# Nanobody designs against bacterial SMI1-KNR4

The target is a bacterial SMI1-KNR4 cell-wall protein.

Target sequence: MEDVIQYILETNGPDETPPELPDEQLLARIEKEHGIQLPAGLREFLLCVGDVERGRLEPVTVTDEDRHTYLPELMEIAWDQGVPRDLIVLCEDEGDFYLVGPDGAVVLWRCIGEGGLTEDRWESVWDWARDEWLRL

Starting nanobody, numbered sequentially rather than by an antibody scheme: QVQLVQSGGGLVQAGGSLRLSCAASVRDLRILLFGWYRQAPGKQRELVADILLGNYTHYADSGKGRFTISRDNAKNTVYLQMNRLKPEDTAVYYCHAIFYLGRIGEAWGQGTQVTVSS

Backbone model:
Amino acid sequence: MEDVIQYILETNGPDETPPELPDEQLLARIEKEHGIQLPAGLREFLLCVGDVERGRLEPVTVTDEDRHTYLPELMEIAWDQGVPRDLIVLCEDEGDFYLVGPDGAVVLWRCIGEGGLTEDRWESVWDWARDEWLRL
Amino acid sequence: QVQLVQSGGGLVQAGGSLRLSCAASVRDLRILLFGWYRQAPGKQRELVADILLGNYTHYADSGKGRFTISRDNAKNTVYLQMNRLKPEDTAVYYCHAIFYLGRIGEAWGQGTQVTVSS
């Protein structure tokens, strides 16, 4: 069995500063400043695990404007691709987007060809987290 | 290394109840997801229930309405309360954890036998 400390040392190179957890005040400011409305499931996700970044998929963060996961910047990219304004980016994956709708469900947007939504669907952000994000 | 130590289980008559417990060996570890799985003889292991950080729960159909998963984050412990047990619930029950410590990792418990007599 690998030692947990050894696991950390083997998977992390020179120390990168991880993102911080947001608070409700920051989320409200992001919503107001960028004209977005965070669905309740995504709001909860960011408050609970919005500082977890490593893994195959890296969900959005809100605490560092310079990260490639920064939600407001990813929203601008998604809107430029024609993503509807009421779908909020949960995670970017090689140009594709996992998006959260106002009903809390997660859908997949492909960038290939004309782009657009696929038939893929998760009933909540946490269903997506269990089935996609944390799938080892 | 992260170890999950299970307790509970045993022999019970149909209609009875059991409570399974599973504790992580490292107390300061952030566990993103706890799960309970079971495996009956000759069958594949199947999910019973899981619970995410923030207490968001999910239940497989086989135990829905009879089983309750919960967690105590201060003790890094997950519980499975099983009520109105049926002989079909007889299996080895395994706890599972996905944790974060600079990277996402995984651990499994040793398993505990649950036997429900008719």

All structures and binding outcomes here are predictions from modeled complexes, not measurements.

1. Q: Is L32Y predicted to be an improvement or a regression from the starting design, our first baseline? A: A large regression. In the baseline, L32 in the binder's CDR1 loop rests against target L134. With tyrosine there, the nanobody cannot be placed reliably, so its new contacts are unknown. A larger ring with a polar hydroxyl may fit this hydrophobic spot poorly. L32 stays.

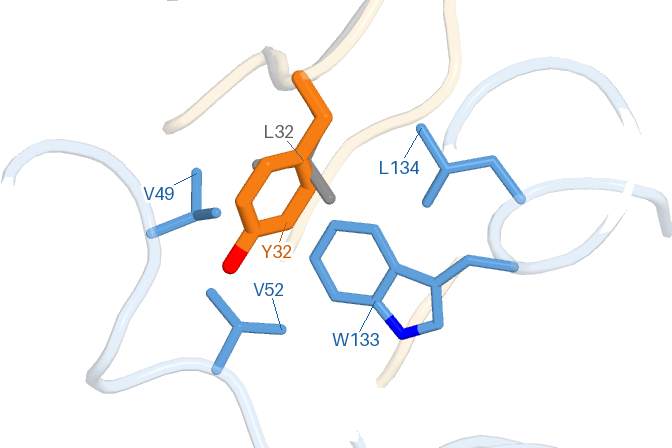
L32Y laid onto the baseline pose near target V49, V52, W133 and L134, with the old side chain gray, the new one orange and target residues blue. Dashes in these pictures mark polar contacts in a single prediction; the text goes by what most predictions agree on, which may be fewer bonds.

2. Q: Would L33G+Y100L be expected to bind more weakly than the baseline, or more strongly? A: Much more weakly. Binder L33 only grazes target L134, while Y100 in CDR3 lies against target V52. The changes remove one side chain and shrink the other, leaving no dependable pose. Lost packing or a looser CDR1 could be responsible, but the effects cannot be separated. Neither change is kept.

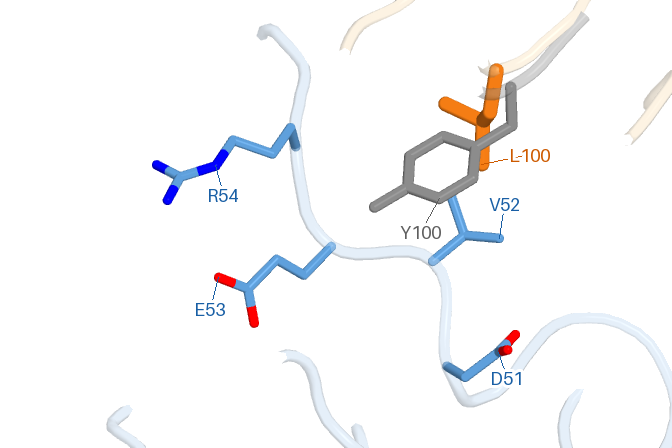
Y100L laid onto the baseline pose near target D51, V52, E53 and R54.

3. Q: Is L52F a predicted upgrade for binding? A: Yes, it is an upgrade. Leucine at this CDR2 position meets target W126. Phenylalanine keeps that contact and extends along the target helix to A129, R130 and L134, although binder L32 loses its contact with L134. The broad ring probably covers the helix's nonpolar surface more fully. This design becomes the baseline.

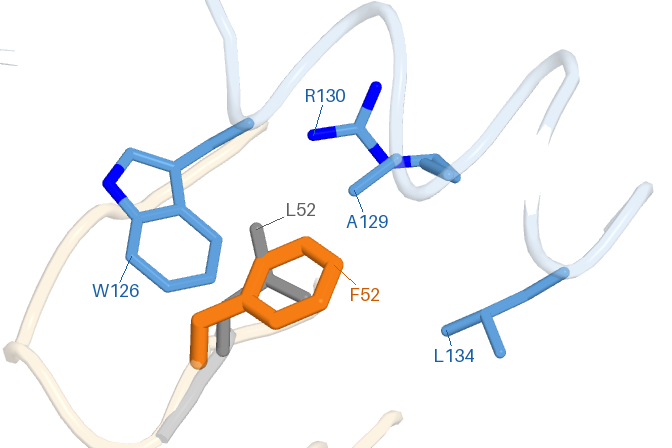
L52F with target W126, A129, R130 and L134.

4. Q: What is the expected effect of Y100H on binding? A: It is expected to diminish binding. Histidine still touches target V52, as tyrosine does, but elsewhere binder D50 no longer packs against target R130. The smaller, more polar ring may be a poorer partner for valine. Y100 stays.

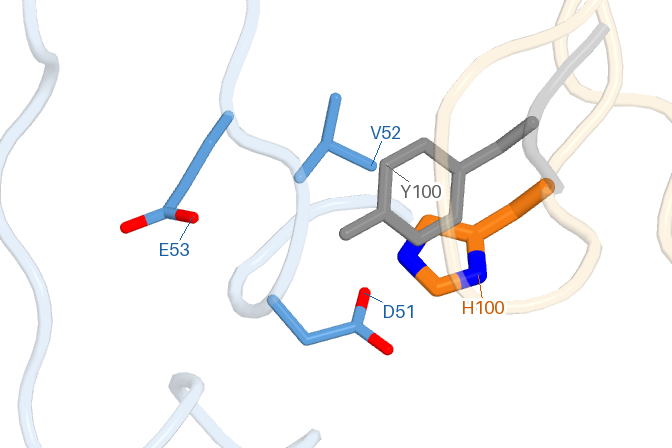
Y100H with target D51, V52 and E53.

5. Q: Does H58N reduce the binder's modeled hold on the target? A: No, the hold is about the same. Both histidine and asparagine at this CDR2 position lie against target R130, so a ring seems unnecessary for that contact. Binder R30 gains a hydrogen bond to the backbone of target C48, with no evident net benefit. The baseline is unchanged.

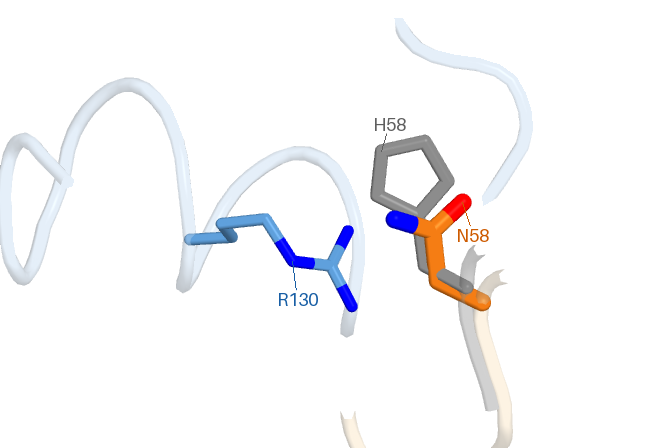
H58N beside target R130.

6. Q: In predicted binding, is L53I+H58F an improvement or a regression? A: An improvement. Binder L53 brushes target C48, and isoleucine adds only a light touch on V49. Binder F58 keeps histidine's contact with target R130, and a phenyl ring can sit favorably against arginine. Elsewhere, binder L33 trades target L136 for L134, binder R103 meets target Y7, and binder R30 hydrogen bonds to the backbone of target C48. That bond also appears in design 5, so it is unlikely to explain the gain alone. Neither change can be credited separately, and both enter the baseline.

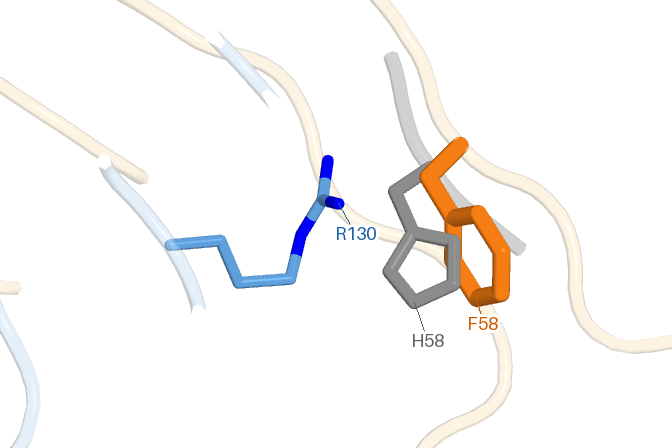
H58F beside target R130.

7. Q: Would G102T+I104F bind more weakly or more strongly in the model? A: Probably neither; it is roughly equal. In CDR3, G102 skims target T11, N12 and R54, whereas threonine skims only R54. Binder I104 touches target L134 and makes a backbone hydrogen bond with target Y7. Phenylalanine lacks that bond but spreads over target V52, G55, W133, L134 and L136, while binder L101 leaves target V4. The gains and losses may cancel, and neither change is kept.

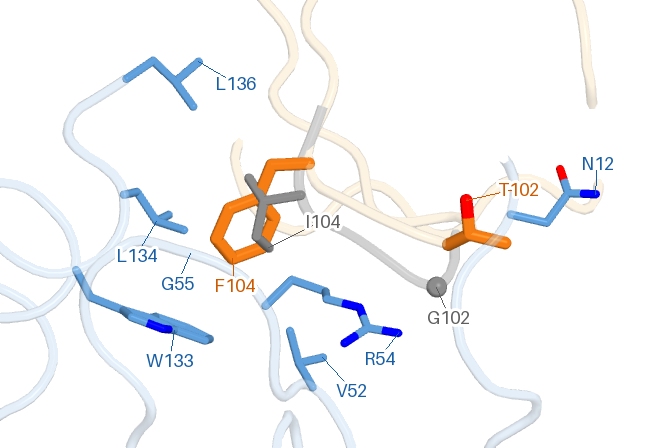
G102T+I104F with target N12, V52, R54, G55, W133, L134 and L136.

8. Q: Is G54I an upgrade over the baseline for predicted binding? A: Yes. Glycine at this CDR2 position has no side chain and hardly reaches target C48. Isoleucine settles against target E44, C48 and W126, plausibly burying helical surface that was left uncovered. Binder Y56 also gains contact with target D127, while binder L101 loses target I8. G54I joins the baseline.

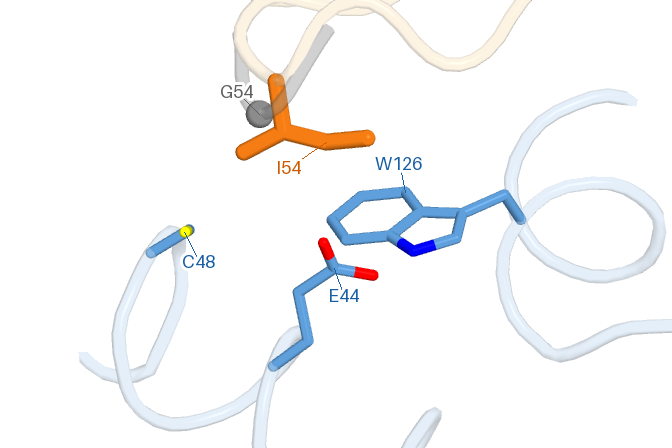
G54I with target E44, C48 and W126.

9. Q: What effect is I98V+I104V expected to have on binding? A: Essentially none. Both CDR3 side chains become shorter and switch partners: position 98 from target L134 to L136, and position 104 from target V52 to R54. Binder L33 gains contact with target L136 as binder E106 loses it. These conservative changes seem only to redistribute the packing, and the baseline stands.

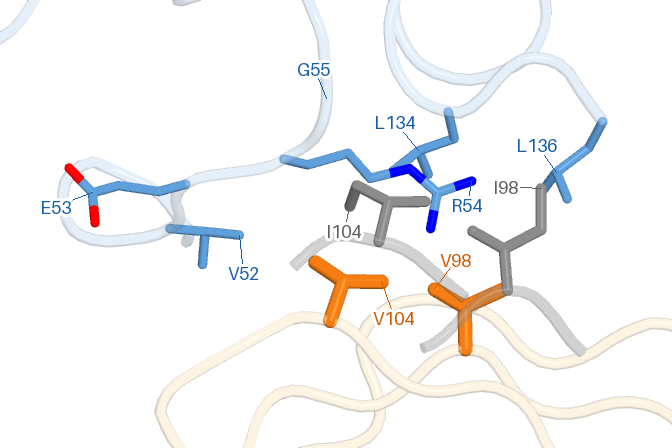
I98V+I104V with target V52, E53, R54, G55, L134 and L136.

10. Q: Does D50E reduce the predicted hold on the target? A: Yes, greatly. Binder D50 in CDR2 lies against target R130 and forms a salt bridge with it. Glutamate keeps both interactions and adds a salt bridge to target R135, while binder L101 gains target Y7 and I8. These contacts do not explain the loss, though the longer side chain may be harder to accommodate. D50 stays.

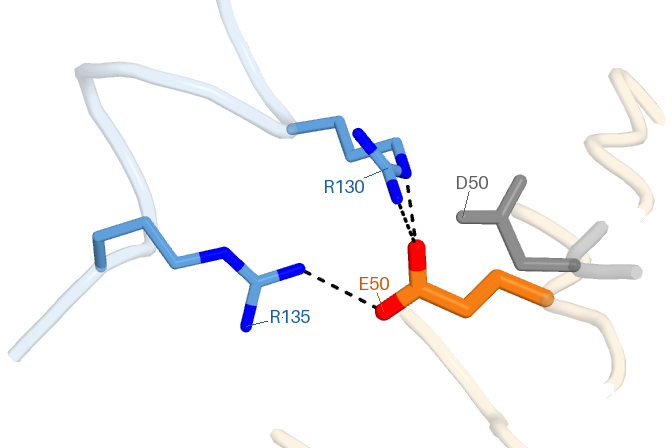
D50E with target R130 and R135.

11. Q: Is I104L a predicted improvement or regression? A: Neither; it performs on par. Binder I104 rests on target V52, and leucine keeps that contact while also reaching target L134. Elsewhere, binder Y56 loses its packing against target S124. Together with designs 7 and 9, this suggests that position 104 accepts several hydrophobic shapes. The baseline keeps isoleucine.

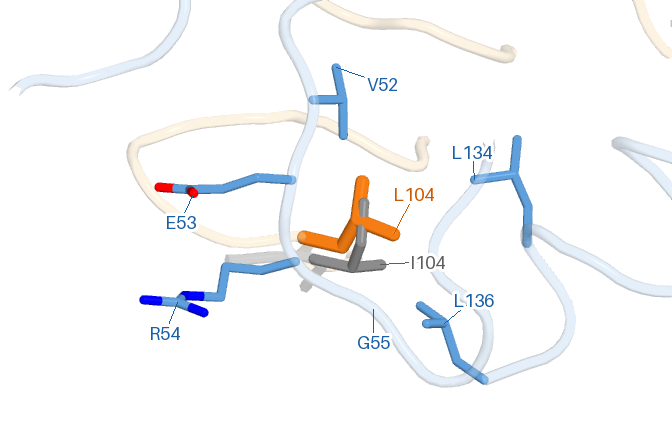
I104L with target V52, E53, R54, G55, L134 and L136.

12. Q: Would D50W be expected to bind more weakly or more strongly? A: Much more weakly. Tryptophan still touches target R130 but cannot form aspartate's salt bridge, and the nanobody shifts. Binder I98 moves from target L134 to L136, which binder L33 also gains and binder E106 loses. Lost charge may contribute, but since D50E keeps the charge and also fares badly, size probably matters here. The change is dropped.

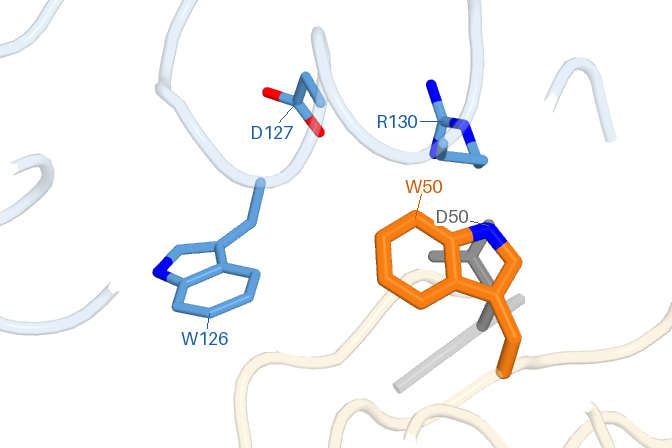
D50W with target W126, D127 and R130.

13. Q: Is L33F+Y100G an upgrade for computed binding? A: No, it is a large downgrade. Binder L33 has no consistent target contact in this baseline, and phenylalanine reaches target L136. Glycine at binder position 100 gives up target V52 and finds no steady replacement. The pose moves: binder L32 meets target V49, binder I98 meets target L136, and binder E106 leaves L136 for a salt bridge with target R54. Losing the tyrosine ring is a plausible cause, though L33F may share responsibility. Neither is kept.

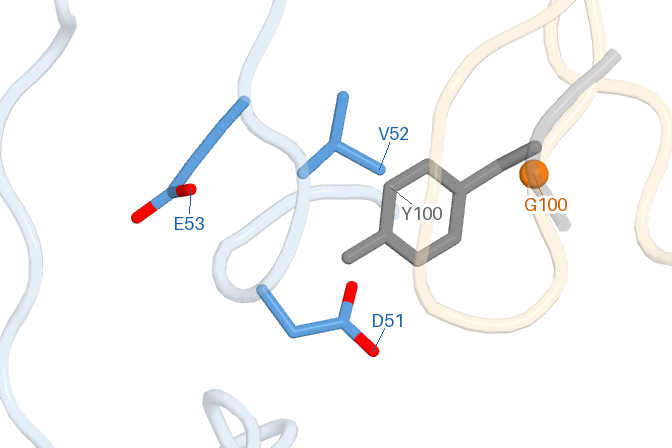
Y100G with target D51, V52 and E53.

14. Q: What is the expected effect of I54G+Y100E? A: It is expected to diminish binding. Returning binder position 54 to glycine replaces packing against target E44, C48 and W126 with a faint touch on C48. Binder E100 still meets target V52, but binder Y56 loses its packing against target S124 and D127 and its hydrogen bond to D127. Undoing design 8 could account for the decline, so glutamate's own effect is uncertain. The baseline stands.

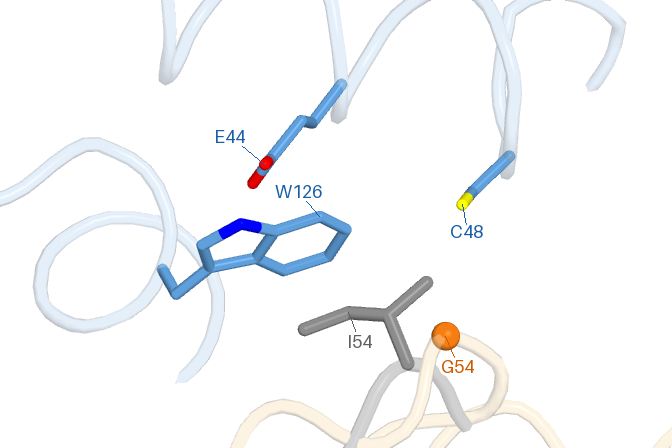
I54G with target E44, C48 and W126.

15. Q: Does Y100R reduce how well the binder is predicted to hold the target? A: Yes, the hold is reduced. Arginine leaves target V52 for target D51, packing against it and forming both a salt bridge and a hydrogen bond to its backbone. The nanobody shifts, with binder L32 gaining target V49, and binder L33 and I98 replacing E106 against target L136. The new polar contacts apparently do not make up for tyrosine's fit against V52. Y100 stays.

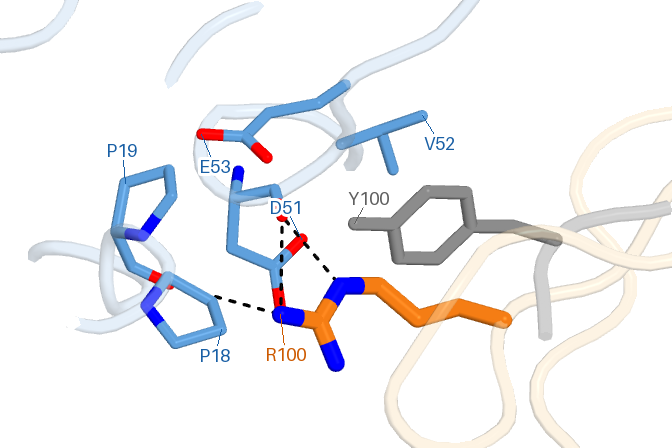
Y100R with target P18, P19, D51, V52 and E53.

The best design overall is design 8, which carries L52F+L53I+G54I+H58F, all in CDR2. It is predicted to bind far better than the starting nanobody, and its interface is modeled with confidence.

Final sequence: QVQLVQSGGGLVQAGGSLRLSCAASVRDLRILLFGWYRQAPGKQRELVADIFIINYTFYADSGKGRFTISRDNAKNTVYLQMNRLKPEDTAVYYCHAIFYLGRIGEAWGQGTQVTVSS

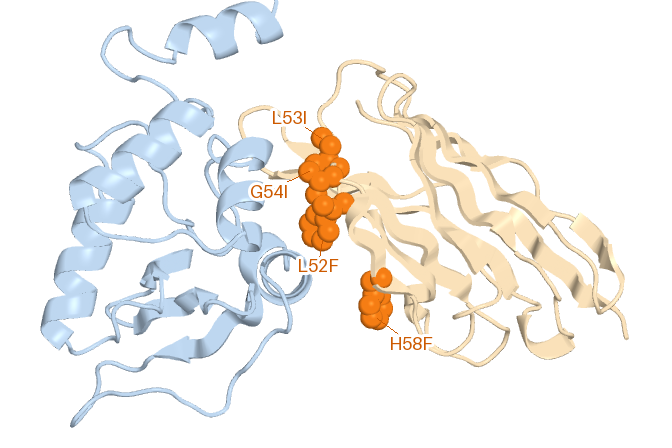
The final complex, with the target pale blue, the binder pale orange and the side chains that differ from the start as orange spheres.

The predictions favor a binder whose CDR2 covers the target's helices with hydrophobic and aromatic side chains. The clearest cases are binder F52, across target W126, A129, R130 and L134, and binder I54, against target E44, C48 and W126. Binder I53 and F58 are supported only as a pair. At binder position 50, they favor a short acidic side chain, aspartate, paired with target R130.

At the target loop around V52, the predictions favor keeping tyrosine at binder position 100 and leucine at 32, while 104 tolerates various hydrophobic side chains. Binder R30 forms a salt bridge with target D51, and binder Y56 hydrogen bonds to target S124 and D127, though neither position is tested by a change.

The predictions argue against enlarging binder D50, putting tyrosine at position 32, or exchanging Y100 for a smaller or charged residue, even when the replacement adds a salt bridge.